# Side-chain preferences at a minibinder interface with VapC

A glutamate stands at the edge of a hydrophobic patch on the bacterial ribonuclease VapC, placing a negative charge beside otherwise nonpolar side chains. This surface was the target of a 77-residue minibinder. Binding was never measured, and all structures and effects described here are computational predictions.

Target sequence: MTYLLDVNVLIALINPSHIHSSVAHDWFASRAKESWATCPIVENGVVRILGNPRYPFSPAQSSPAGVARILSELRAIPGHVFWPDAVSLFDDAIVDLSRLRHSKEVTDTYLLALASSKGGKLATFDTHIATYTVRGGADALHLIPTA

Starting binder sequence: MRIEEIDGELVVIVSRDTKEEAEEVKRKVLEYREKYAPHDDNPLKIVVEKGKDGRWDVLMYSALAGLYLFILGLDSN

Predicted complex (target, then binder):
Amino acid sequence: MTYLLDVNVLIALINPSHIHSSVAHDWFASRAKESWATCPIVENGVVRILGNPRYPFSPAQSSPAGVARILSELRAIPGHVFWPDAVSLFDDAIVDLSRLRHSKEVTDTYLLALASSKGGKLATFDTHIATYTVRGGADALHLIPTA
Amino acid sequence: MRIEEIDGELVVIVSRDTKEEAEEVKRKVLEYREKYAPHDDNPLKIVVEKGKDGRWDVLMYSALAGLYLFILGLDSN
Repeated sequence: MTYLLDVNVLIALINPSHIHSSVAHDWFASRAKESWATCPIVENGVVRILGNPRYPFSPAQSSPAGVARILSELRAIPGHVFWPDAVSLFDDAIVDLSRLRHSKEVTDTYLLALASSKGGKLATFDTHIATYTVRGGADALHLIPTA
Repeated sequence: MRIEEIDGELVVIVSRDTKEEAEEVKRKVLEYREKYAPHDDNPLKIVVEKGKDGRWDVLMYSALAGLYLFILGLDSN
């Protein structure tokens, strides 16, 4: 089982002050470290969010370049695979566009579709991910417990 | 483990009862990183020093130090 890590999971792994830092570390060490993935969207998202100096992280590391170095180190941890953008929202075999009704669902739908296409799961803390936009999407979601 | 900000950097800290135990934590973390992390000009800085409570602190200057400790089972104080 390969887990595509959502941006919120990656941020929790990198930022030791994140509210879910301990949960993310324990989950990764016990479940995901054998086979986990990143894709361009989540990698770019991490660099953009943590690279913003207004984000509460580390003043010495809170630049895009500093975050990119940290992410490069994380990507070198065993079990990582990079998934290129090999799917489209317009692939009718994977995505049911007629069910994509809210603009806020677009990125989640893409990530879920990518994970589904690879036979993996999107790992996230977000309890509100819509799975009905992806054919078989419920089986491609892994919600990390935070309690 | 605990986290402190030192000179604008987040530092991950664990403590041990003896200097030898603290140095062992340092050795295991560095060995893991050397084996699996990028070989670049930015080595992981780890300092072992005696704390105010008489225990030995392992100060790890990396955002990922917490993850390394969890992977290695060394995250407890």

In the starting model, binder helix 2 laid L64 and L67 on the patch, while binder R33 and Y68 engaged the glutamate, target E73. The binder's first two strands and their connecting loop met the target loops around P16 and F57. Each variant was built on and compared with the parent, the best design up to that point. All mutations were in the binder.

## The hydrophobic patch and the neighboring proline

With L67→F and I71→M in helix 2, recognition of the target was predicted to deteriorate. Binder L67 had rested on target H25 and F28, while I71 had only grazed the surface. The variant could not be placed reliably, so its contacts offered no explanation, and neither mutation could be singled out.

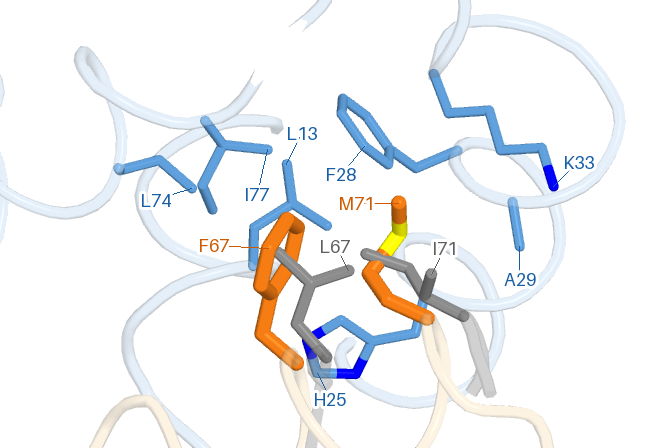
L67→F and I71→M near target H25, F28 and A29, with old side chains in gray, new ones in orange and target residues in blue. Only one of the repeated predictions is pictured each time, with dashes for its possible hydrogen bonds; the description keeps to bonds found in a majority of the models.

When the binder acquired I71→L alone, the modelled complex was about as stable as before. Isoleucine had skimmed target F28 and A29, whereas leucine settled against both and reached target K33 and I77. The broader contact brought no clear advantage, and the parent was retained.

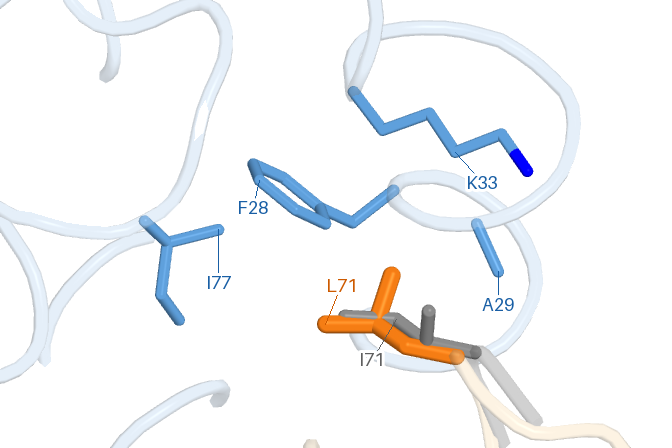
I71→L beside target F28, A29, K33 and I77.

Carrying I3→V in strand 1, the predicted complex appeared more stable, and this variant became the parent. Both side chains lay against target P16, but binder V12 now joined that contact and binder Y68 met target I77. Trimming one carbon may have let the binder seat more closely.

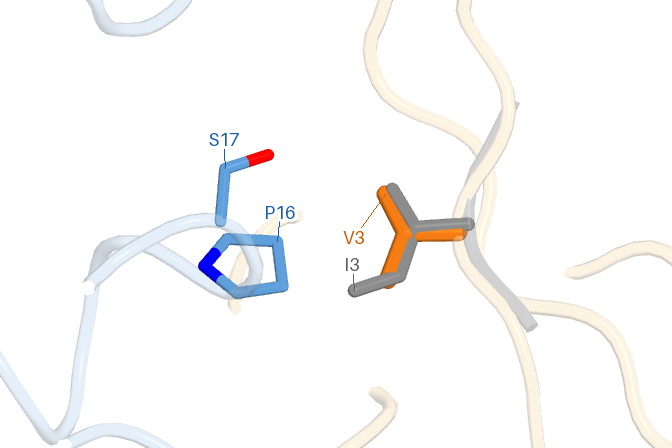
I3→V next to target P16 and S17.

For L64→N in helix 2, predicted affinity was severely compromised. The leucine had nestled among target I14, I70, E73 and L74, and no dependable binding arrangement emerged with asparagine. A polar amide is probably costly to bury in such a largely nonpolar pocket.

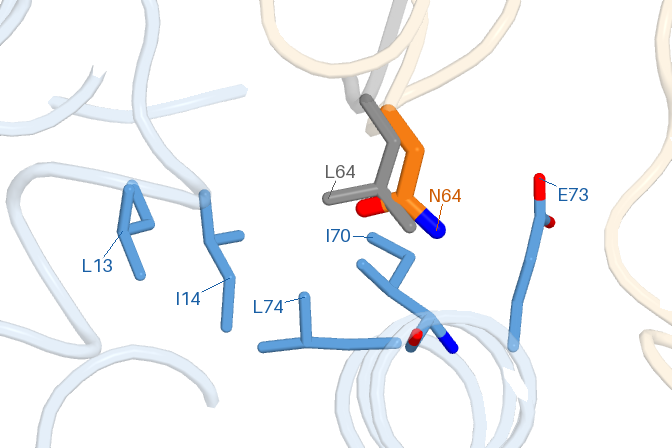
L64→N among target I14, I70, E73 and L74, with the variant superimposed on the parent's pose.

The variant combining V12→W in strand 2 with L67→Y was expected to bind far more loosely than the parent. Binder V12 had touched target P16, and binder L67 had covered target H25 and F28. Two bulky rings may have crowded the interface, although the variant's placement was too uncertain to show this.

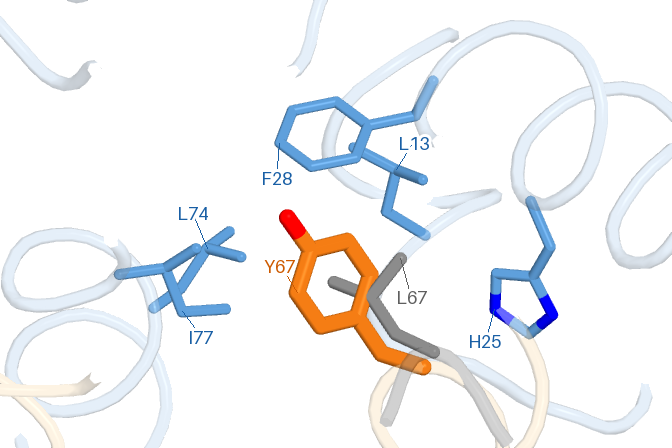
L67→Y near target H25 and F28, with the variant overlaid on the parent's pose.

## The acidic rim

The computed effect of D41→L in a loop and F70→K in helix 2 was favorable, and both were carried forward. Binder K70 kept the phenylalanine's contacts with target H25 and D26, added target A29 and formed a salt bridge to D26. Binder L41 leaned on target E73, whereas the aspartate had lacked a steady partner. Both changes plausibly suited an acidic surface, but their contributions were not separated.

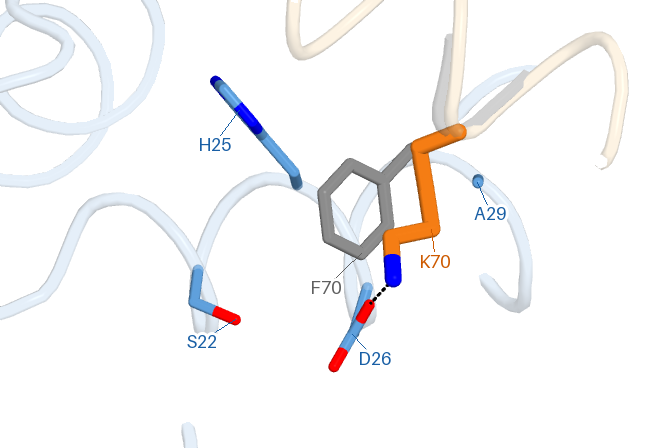
F70→K beside target H25, D26 and A29.

On making Y68→A in helix 2, recognition was predicted to weaken. The tyrosine had hydrogen-bonded to target E73 and lain against both it and target I77. Alanine held no lasting contact, presumably being too short to reach either residue.

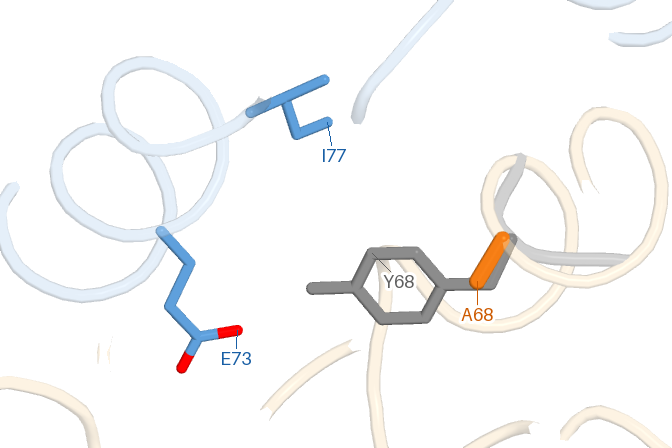
Y68→A opposite target E73 and I77.

Once the binder acquired the loop mutation D40→S, the modelled complex was more stable, and the serine was kept. The aspartate had made no persistent contact, whereas serine hydrogen-bonded to target E73. Binder N42 also gained a hydrogen bond to the backbone of target R69, and packing against E73 shifted from binder L41 and Y68 to R33 and S40. Replacing a negative charge with a hydroxyl probably eased the loop's approach to the glutamate.

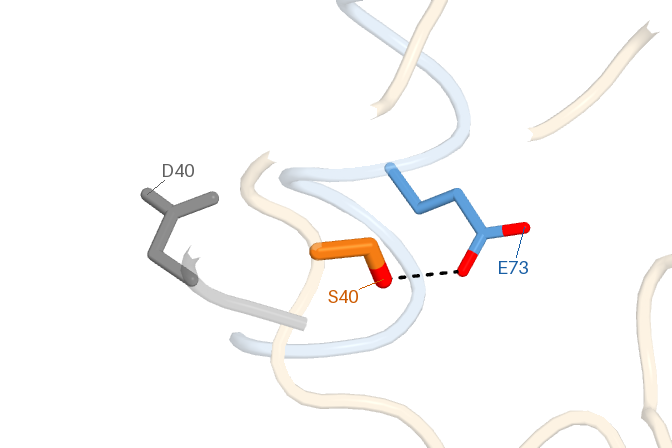
D40→S at target E73, with the old binder superimposed on the new pose.

## The central pocket and its flanks

Bearing L64→S and L67→V, the predicted complex appeared far less stable than the parent. Binder L64 had filled its pocket, and L67 had spanned target H25, F28 and I77. No reliable pose was obtained for the variant, but shortening both side chains likely removed much of the helix's hydrophobic footing.

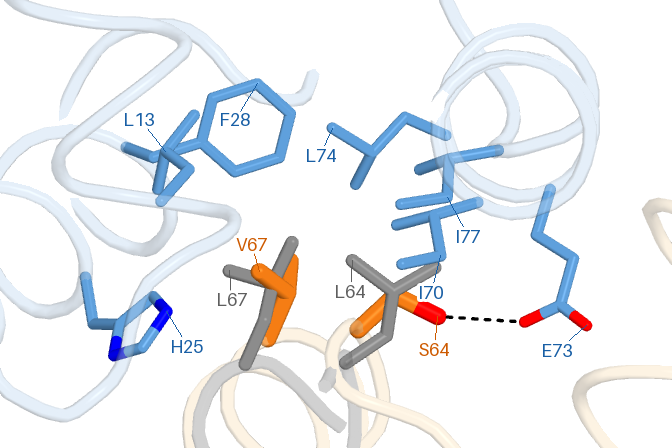
L64→S and L67→V near target H25, F28, I70 and L74.

For G8→L together with K70→E, computed affinity fell sharply. Binder position 8, in the loop between strands, only brushed target P59 before and after. Binder E70 kept the lysine's neighbors but replaced the salt bridge with a like charge beside target D26. Repulsion was a plausible cause, though loss of the flexible glycine may also have mattered.

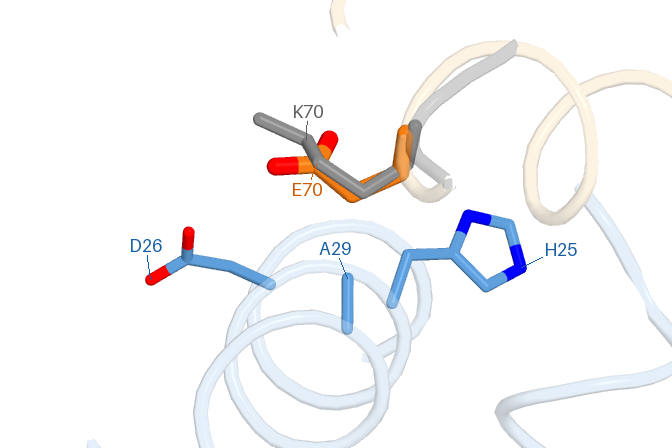
K70→E facing target H25, D26 and A29.

Pairing Y32→F in helix 1 with L64→F gave a variant expected to bind much more loosely. Binder Y32 had lain just within reach of target I77 and P78, while L64 had occupied the pocket. A phenyl ring may have fitted poorly there, but the bound arrangement was uncertain and the mutations were not tested apart.

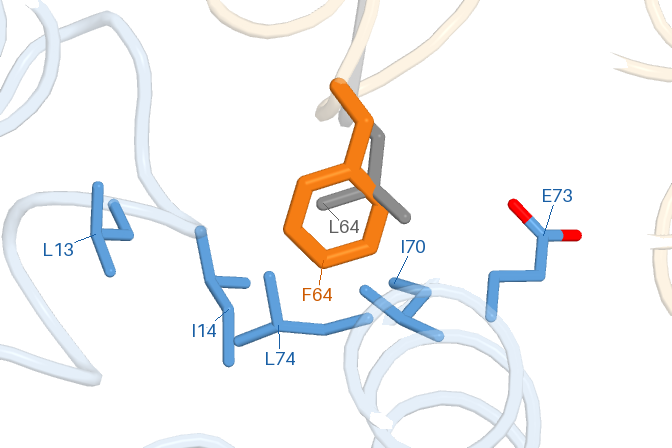
L64→F among target I14, I70, E73 and L74.

The predicted effect of L64→A alone was strongly detrimental. Alanine lost target I14 and I70 and scarcely reached target E73 and L74. Binder L67 picked up a contact with L74, but binder S40 lost its hydrogen bond to E73. Nonpolar character seemed insufficient without the volume to fill the pocket.

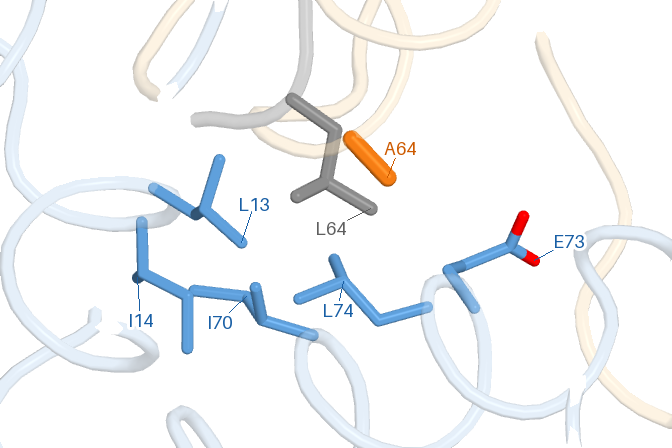
L64→A surrounded by target I14, I70, E73 and L74.

With E9→D in strand 2 and L64→Y, recognition was predicted to deteriorate greatly. Binder position 9 remained in marginal contact with target A60. Binder Y64 touched target I70 and hydrogen-bonded to target E73 but gave up target I14 and L74, and binder N42 lost its bond to the target backbone. The new polar contact apparently could not replace the leucine's fit.

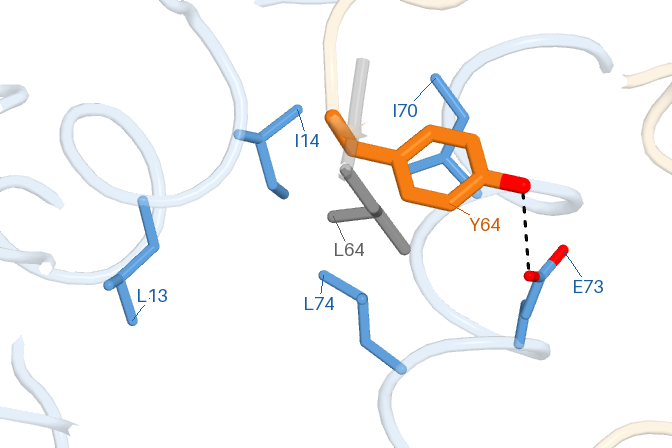
L64→Y with target I14, I70, E73 and L74.

After the binder acquired R33→G in helix 1 and Y68→H, the modelled complex was less stable. Glycine removed the salt bridge to target E73, and histidine stayed against target I77 without the tyrosine's hydrogen bond to E73. A thinner polar network around the glutamate could explain the decline, as could glycine's tendency to loosen helices.

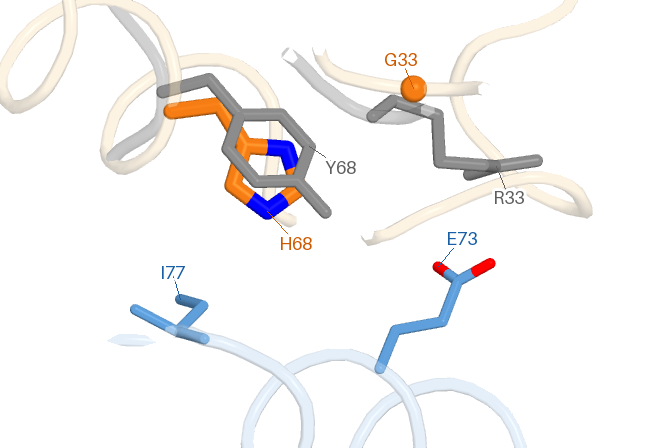
R33→G and Y68→H near target E73 and I77.

## The strand edge and the face of helix 2

Carrying E9→W and I71→L, the predicted complex appeared more stable, and both mutations entered the parent. Where glutamate had hardly reached target A60, tryptophan lay across it and target Q61, and binder G8 regained backbone hydrogen bonds to target S58 and A60 seen in the starting model. Binder L71 extended that position's contact from target I77 to target F28, A29 and K33. The earlier neutrality of I71→L hinted at a role for the tryptophan, but that comparison involved a different parent.

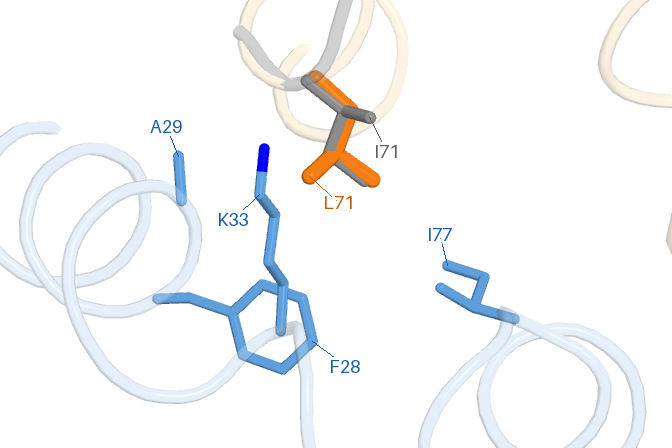
I71→L against target F28, A29, K33 and I77.

For L10→T in strand 2 with G66→N in helix 2, predicted affinity was reduced. Threonine stayed on target P16 but exchanged packing against target F57 and S58 for hydrogen bonds. Asparagine, replacing a glycine that had grazed target H25, touched target P16 and hydrogen-bonded to target S21 and H25. These bonds may not have repaid the lost nonpolar contact and the cost of removing water from polar groups.

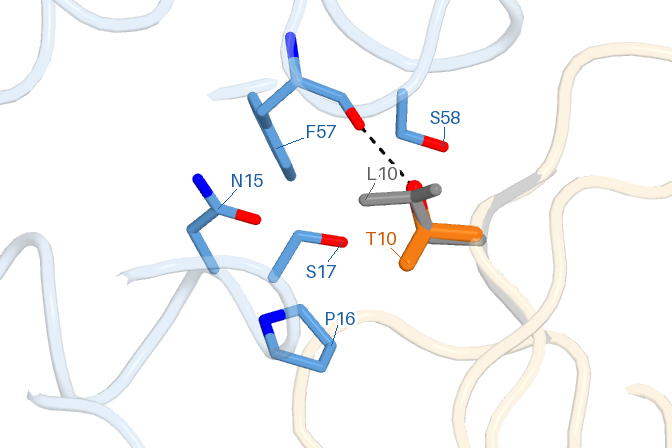
L10→T beside target P16, F57 and S58.

The variant with E5→D in strand 1 and L71→Y was expected to bind far more weakly than the parent. Aspartate lost a faint contact with target P59, tyrosine kept all of the leucine's partners, and binder L67 lost touch with target I77. These modest changes did not explain so large a decline.

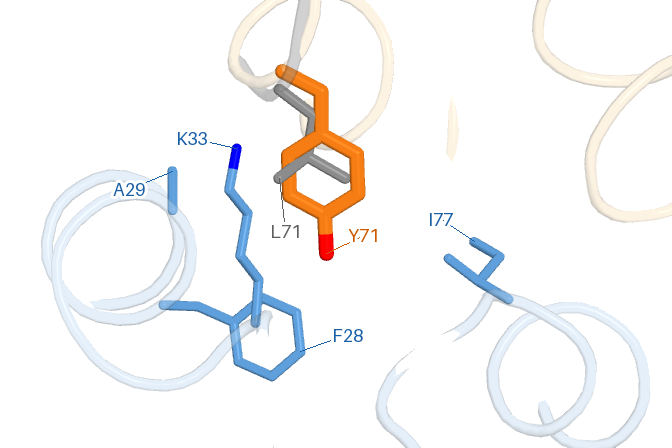
L71→Y alongside target F28, A29, K33 and I77.

The computed effect of Y68→H alone was essentially neutral, and the tyrosine was retained. Histidine lost target I77 but this time preserved the hydrogen bond to target E73, which binder Y36 also engaged. This suggested that the earlier decline with R33→G owed more to the glycine, or to the combination, than to histidine itself.

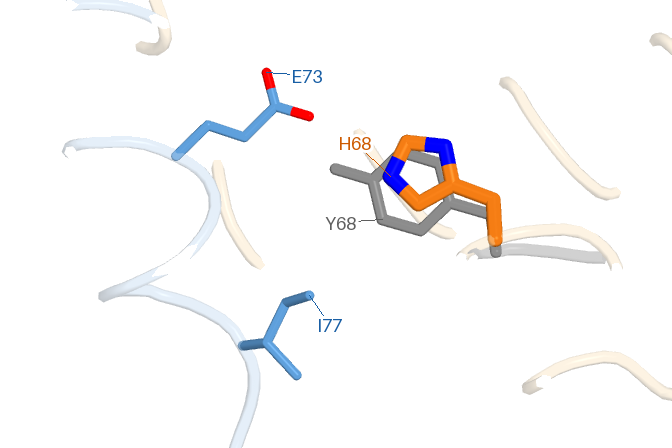
Y68→H opposite target E73 and I77.

## The interface as a whole

The best design combined I3→V, E9→W, D40→S, D41→L, F70→K and I71→L. It was predicted to bind far better than the starting design, and its interface was modelled with confidence.

Final binder sequence: MRVEEIDGWLVVIVSRDTKEEAEEVKRKVLEYREKYAPHSLNPLKIVVEKGKDGRWDVLMYSALAGLYLKLLGLDSN

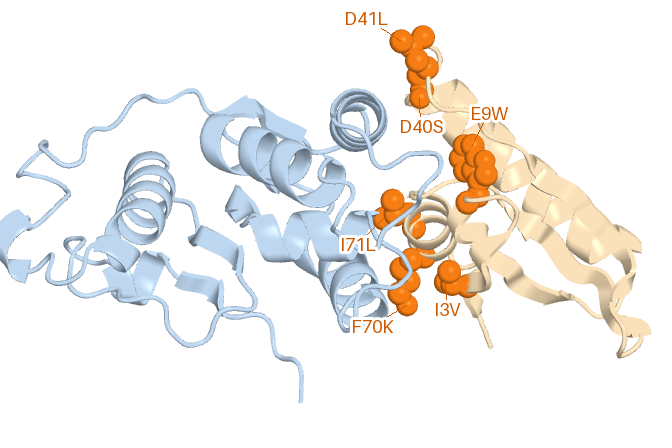
The final complex, with the target in pale blue, the binder in pale orange and side chains that differ from the start as orange spheres.

The predictions most clearly favored leucine at binder position 64, in the pocket formed by target I14, I70, E73 and L74. Alanine and asparagine were each very costly, as was every pair that placed serine or an aromatic ring there. Leucines at binder positions 67 and 71 completed the hydrophobic face, although position 67 was never varied alone and isoleucine served about equally at 71 in the starting design.

At the rim, the models favored positive charges and hydrogen-bond donors: binder K70 facing target D26, and binder R33, S40, N42 and either tyrosine or histidine at 68 around target E73. Along the strands, they favored nonpolar binder V3, L10 and V12 on target P16, with binder W9 and the G8 backbone against the target loop around A60. They argued against acidic side chains facing either target carboxylate and against truncating binder position 68 to alanine, and, less certainly because the mutations came in pairs, against aromatic rings at 67 or 71 and a polar residue at 10.